Side-chain swaps in a nanobody against a Myxococcia sulfurylase

The target is a sulfurylase from Myxococcia, or possibly one domain of it. The site spans helices and neighbouring loops, and offers a hydrophobic patch with acidic residues around it. All structures and binding changes here come from a computational model, and none has been observed experimentally.

Target sequence: MRTRRWLLGDLVIPQDILDDVDAHAREAYPGESCGLLSGPAGDPRAITSGRRVANLADRYHKLDPETYPRTSKDAYIIDGMLMQRALEDGDAGGVPVKVIYHSHCDCGAYFSKEDQLVAAPDGTPVLPVVYLVTSVRAGGVVDDHKLFVFKDGEWVEGPFLVADRPSMM

Starting nanobody: QVQLVESGGGLVQAGGSLRLSCVVSGSVSSFYRMGWYRQAPGKQRELVAAIITETITQYVDSVKGRFTISKDNAKKTVYLQMNSLKPEDTADYFCNLLDLDSPNTSVWGQGTQVTVSS

Numbering runs sequentially along each chain, with no antibody scheme. In the binder's CDR1, Phe31 lies against the target's Gly80, Met83, Gln84, Leu87 and Leu127, while Arg33 forms a salt bridge with target Asp122. CDR2 meets target Leu87, Glu88 and Asp91, and CDR3 covers target Pro121 and Val126. Each mutant is made from the template, meaning the best design so far.

R33L with T53F scores far below the starting template. Leucine cannot keep binder Arg33's salt bridge to target Asp122, and phenylalanine puts a large ring where the small Thr53 of CDR2 rests on target Glu88. Either could be costly, but the mutant has no reliable modelled pose to check.

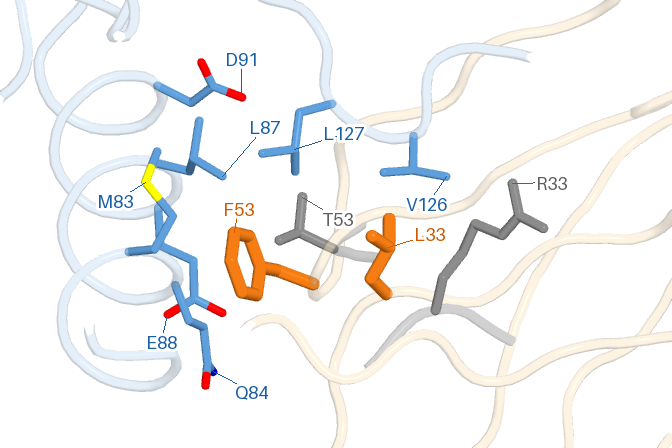
T53F and R33L near target Leu87, Glu88 and Val126, with old side chains gray, new ones orange and target residues blue. Dashes in these pictures mark polar contacts in a single prediction; a bond that most other predictions lack is treated as absent in the text.

F31S with R33Y is predicted to be very harmful, and its placement on the target is uncertain. Serine is probably too small and polar to cover the hydrophobic patch under binder Phe31, while tyrosine lacks the charge that pairs Arg33 with target Asp122.

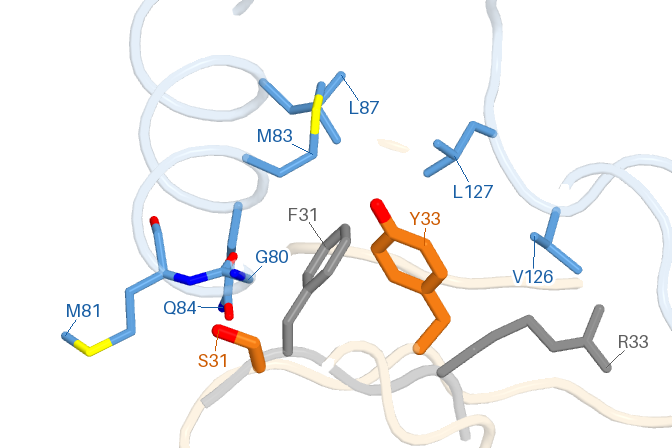
F31S and R33Y beside target Met83, Leu87, Val126 and Leu127.

With T53K and Q58S, predicted binding is much weaker. Lysine might seem a natural partner for target Glu88, but it is far longer than the threonine that fits there. Binder Gln58 only grazes target Thr124 and Pro125, so position 53 is the likelier cause, though no dependable pose confirms it.

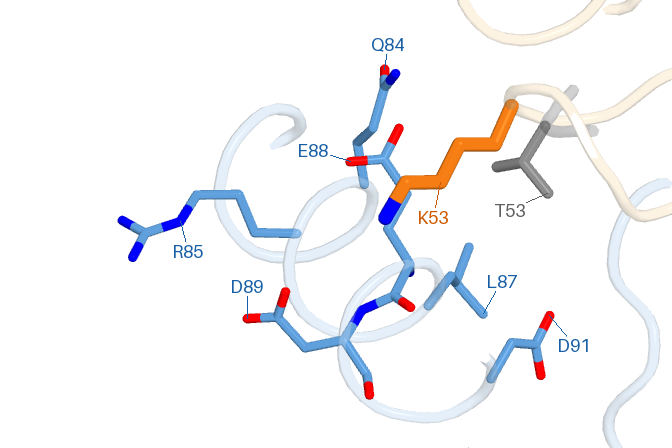
T53K laid onto the template's pose, near target Gln84, Glu88 and Asp91.

R33P plus S102E scores far below the template and cannot be placed with confidence. Proline removes the salt bridge to target Asp122 and may distort the CDR1 backbone. Glutamate adds a negative charge in CDR3, where serine only brushes target Tyr68.

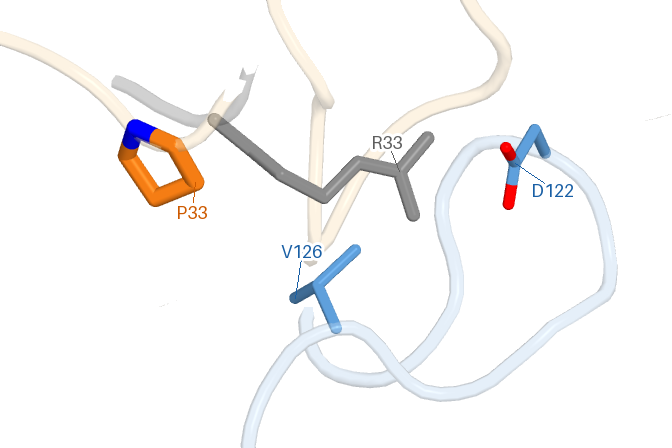
R33P laid onto the template's pose, with target Asp122 and Val126.

The CDR2 pair T55N and I56L is predicted to be very harmful. Binder Asn55 keeps the backbone hydrogen bond to target Arg4, but loses threonine's hydrogen bond and packing with Asp91. Leu56 touches target Leu87 and Pro128 just as isoleucine does. Farther away, binder Asp101 loses its backbone hydrogen bond to target Tyr68. Losing Asp91 is a plausible cause, but the swaps cannot be separated.

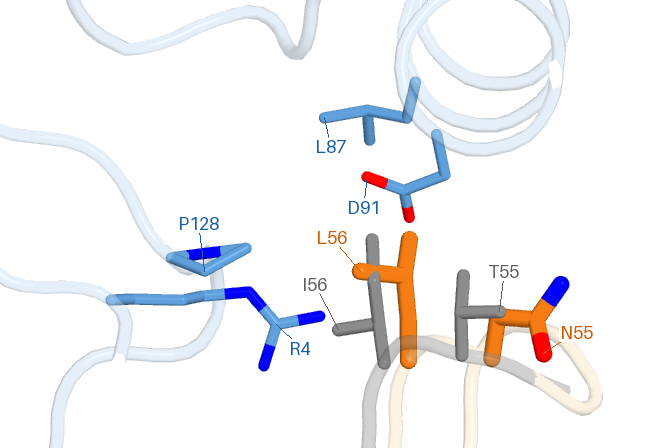
T55N and I56L with target Arg4, Leu87, Asp91 and Pro128.

N104R with S106R, both in CDR3, gives stronger predicted binding. Binder Asn104 hardly reaches target Leu117 and Pro121, whereas Arg104 lies along Leu117 and forms a salt bridge with Glu114. Arg106 comes just within reach of target Pro121 and Asp122, where serine has no lasting contact. Long, positive side chains seem to suit this acidic edge, even though binder Asp101 again loses its bond to target Tyr68. This mutant becomes the template.

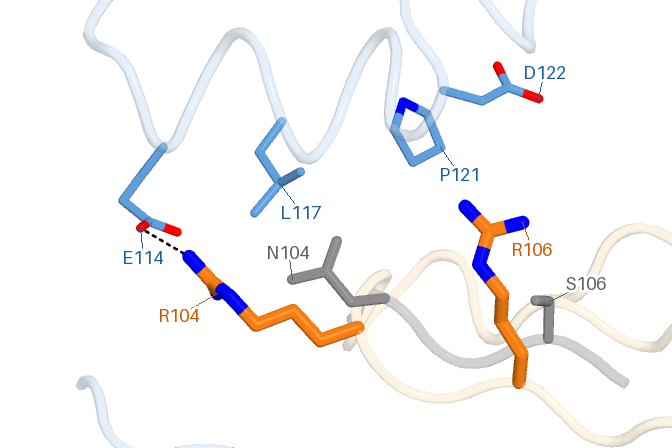
N104R and S106R with target Glu114, Leu117, Pro121 and Asp122.

R33F with P103T scores far below the new template and yields no trustworthy pose. Phenylalanine cannot replace arginine's charge opposite target Asp122. Binder Pro103 rests on target Leu117, and threonine may both disturb that contact and loosen CDR3.

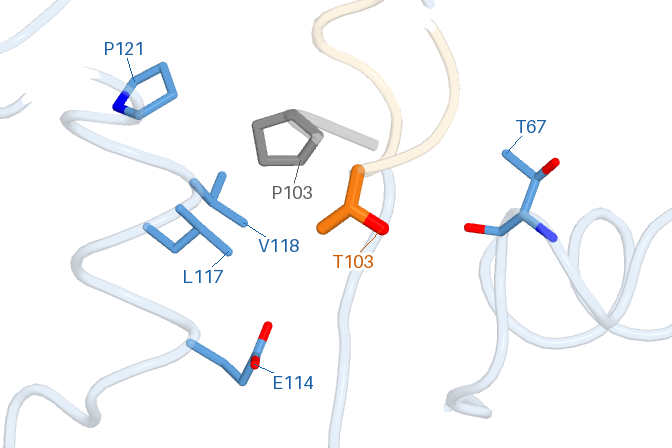
P103T laid onto the template's pose, near target Leu117, Val118 and Pro121.

For T53N with L98F, predicted binding is much weaker. In the template, Thr53 sits against target Glu88, and Leu98 of CDR3 against target Pro121. Asparagine lacks threonine's compact branched shape and phenylalanine needs more room than leucine, but the modelled complex is too uncertain to show which matters.

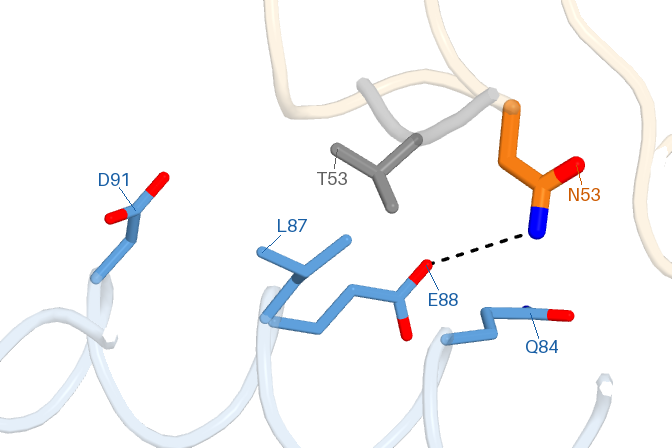
T53N among target Gln84, Leu87, Glu88 and Asp91.

F31T with S102I is predicted to be very harmful, leaving the binder without a clear placement. Threonine probably covers little of the patch that Phe31 fills. In this template, Ser102 touches target Tyr68 and hydrogen-bonds to the backbone of Thr67, and isoleucine has no hydroxyl for such a bond.

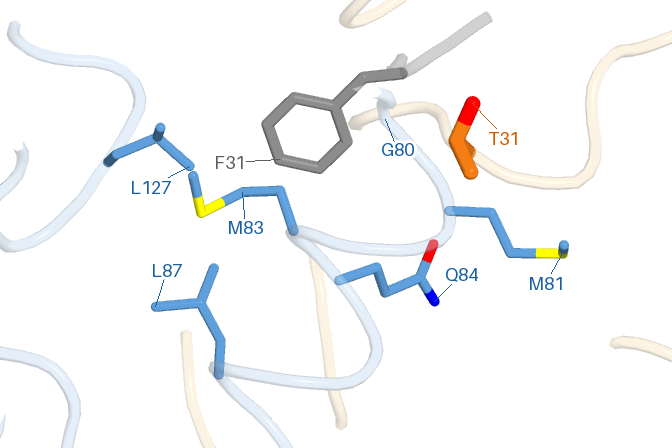
F31T facing target Gly80, Met83, Leu87 and Leu127.

I52Y with T53Y scores far below the template. Binder Ile52 makes a backbone hydrogen bond to target Gln84 and nestles against Val126 and Leu127. Two adjacent rings may overcrowd this part of CDR2, although there is no firm pose to show it.

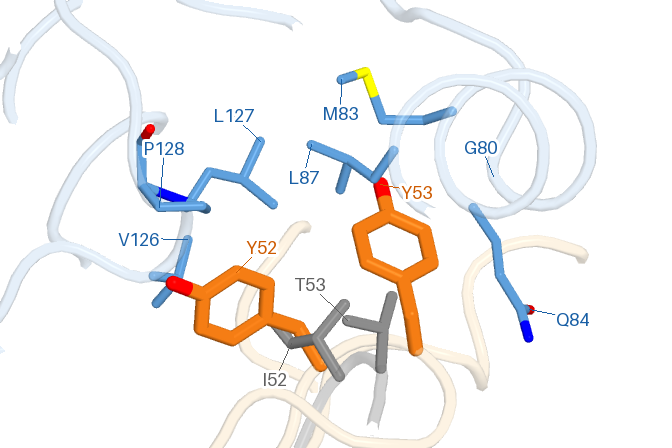
I52Y and T53Y with target Gln84, Leu87, Val126 and Leu127.

Predicted binding is much weaker with I52F and I56L. Binder Phe52 touches target Gln84, Leu87 and Leu127, but gives up the Gln84 hydrogen bond and the Val126 contact. Leu56 keeps isoleucine's partners. Between them, binder Thr55 loses its backbone bond to target Arg4 and its packing against Asp91, suggesting that CDR2 is displaced. A new hydrogen bond from binder Arg106 to the backbone of target Pro121 apparently does not compensate.

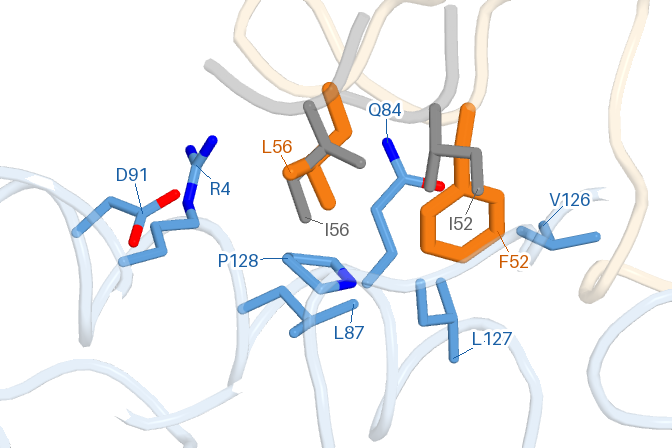
I52F and I56L with target Arg4, Gln84, Leu87, Leu127 and Pro128.

Q58N with D101V is predicted to be helpful. In CDR3, Asp101 lies against target Ile77, while valine meets target Tyr60 instead. Asn58 loses glutamine's faint contacts, and binder Ser30 gains a hydrogen bond to the backbone of target Met81. A nonpolar side chain may suit the surroundings of position 101 better than a charge, though neither swap is tested alone. Both enter the template.

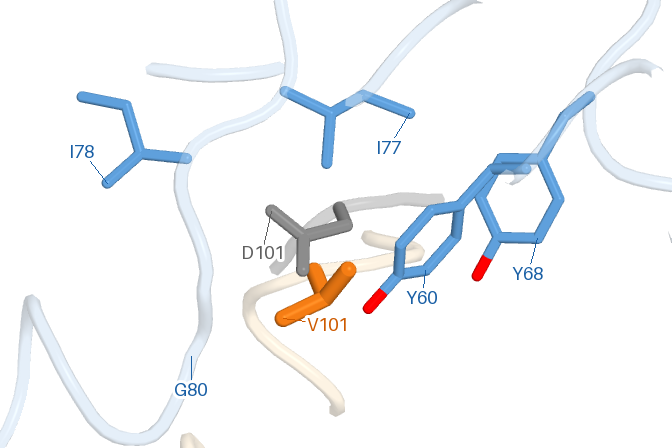
D101V among target Tyr60, Tyr68 and Ile77.

I56L with L98F scores far below this template. Binder Leu56 still meets target Leu87 and Pro128, and Phe98 adds target Val126 to its Pro121 contact. However, binder Ile52 loses both Val126 and its bond to target Gln84, and Thr55 loses its bond to target Arg4. The ring may crowd Ile52 aside, or leucine's different branching may shift CDR2.

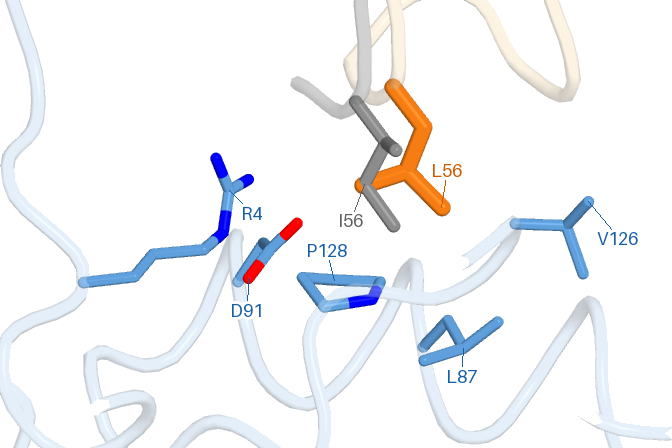
I56L with target Arg4, Leu87, Val126 and Pro128.

I52V with the reversion R104N is predicted to be harmless, scoring about level with the template, which stays unchanged. Binder Val52 only skims target Gln84, Val126 and Leu127, without isoleucine's backbone bond, and Asn104 gives up target Glu114 and Leu117. These losses do not explain the level result. Either both swaps matter little or they offset each other.

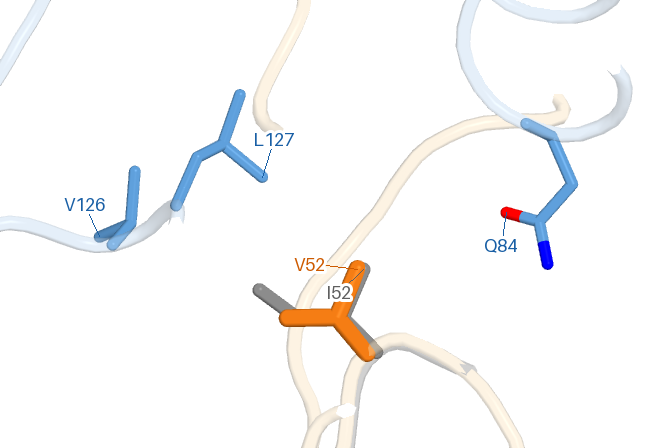
I52V with target Gln84, Val126 and Leu127.

S29P with I52V scores above the template and replaces it. Binder Val52 now rests on target Leu127, in place of isoleucine's contacts with Gln84 and Val126. The binder's framework Tyr37 regains a hydrogen bond to target Asp122, while Ser30 loses its bond to target Met81. Position 29 has no steady target contact before or after. Proline may stiffen CDR1, or valine may fit more easily, but the contacts do not settle it.

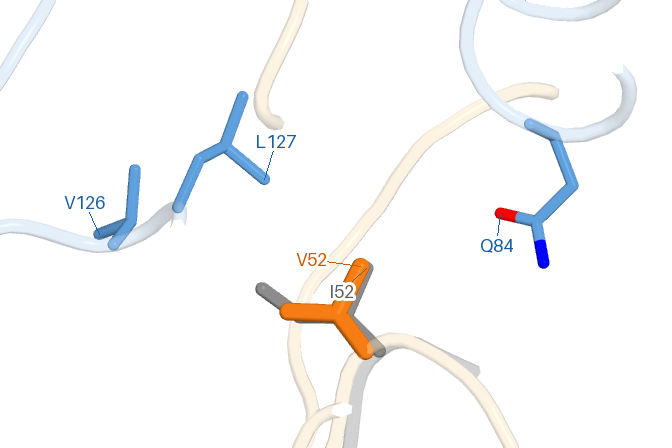
I52V beside target Gln84, Val126 and Leu127.

That mutant is the best design overall. It carries S29P, I52V, Q58N, D101V, N104R and S106R, scores far above the start, and has a confidently predicted interface.

Final nanobody: QVQLVESGGGLVQAGGSLRLSCVVSGSVPSFYRMGWYRQAPGKQRELVAAIVTETITNYVDSVKGRFTISKDNAKKTVYLQMNSLKPEDTADYFCNLLDLVSPRTRVWGQGTQVTVSS

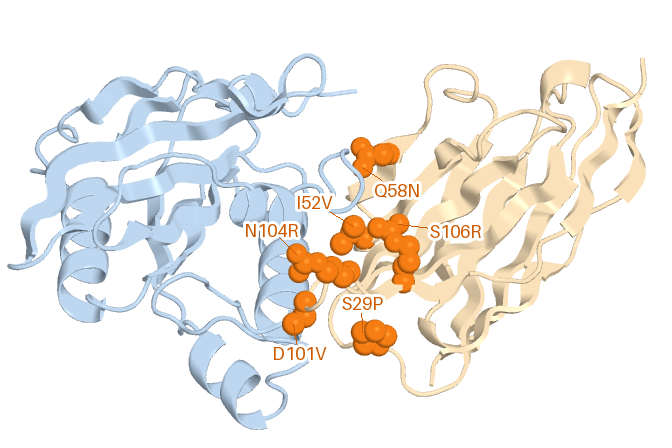
The whole final complex, with the target pale blue, the binder pale orange and side chains that differ from the start as orange spheres.

The predictions favor a binder with a hydrophobic centre and positive charges facing the target's acidic edge. Aromatic Phe31 covers the patch around target Met83, Leu87 and Leu127, while the aliphatic Leu98, Leu100 and Val101 meet target Pro121, Val126 and Tyr60 respectively. In the final model, binder Arg33 and Arg106 both pair with target Asp122, supported by Tyr37, and Arg104 pairs with target Glu114. CDR2 does best with compact, beta-branched residues: valine or isoleucine at 52, threonine at 53 and 55, and isoleucine at 56.

Because the swaps come in pairs, blame for any single one is an inference. Still, the predictions argue against removing the charge at binder position 33, shrinking Phe31, replacing Thr53, putting rings at 52 or 98, and even the seemingly mild change to leucine at 56.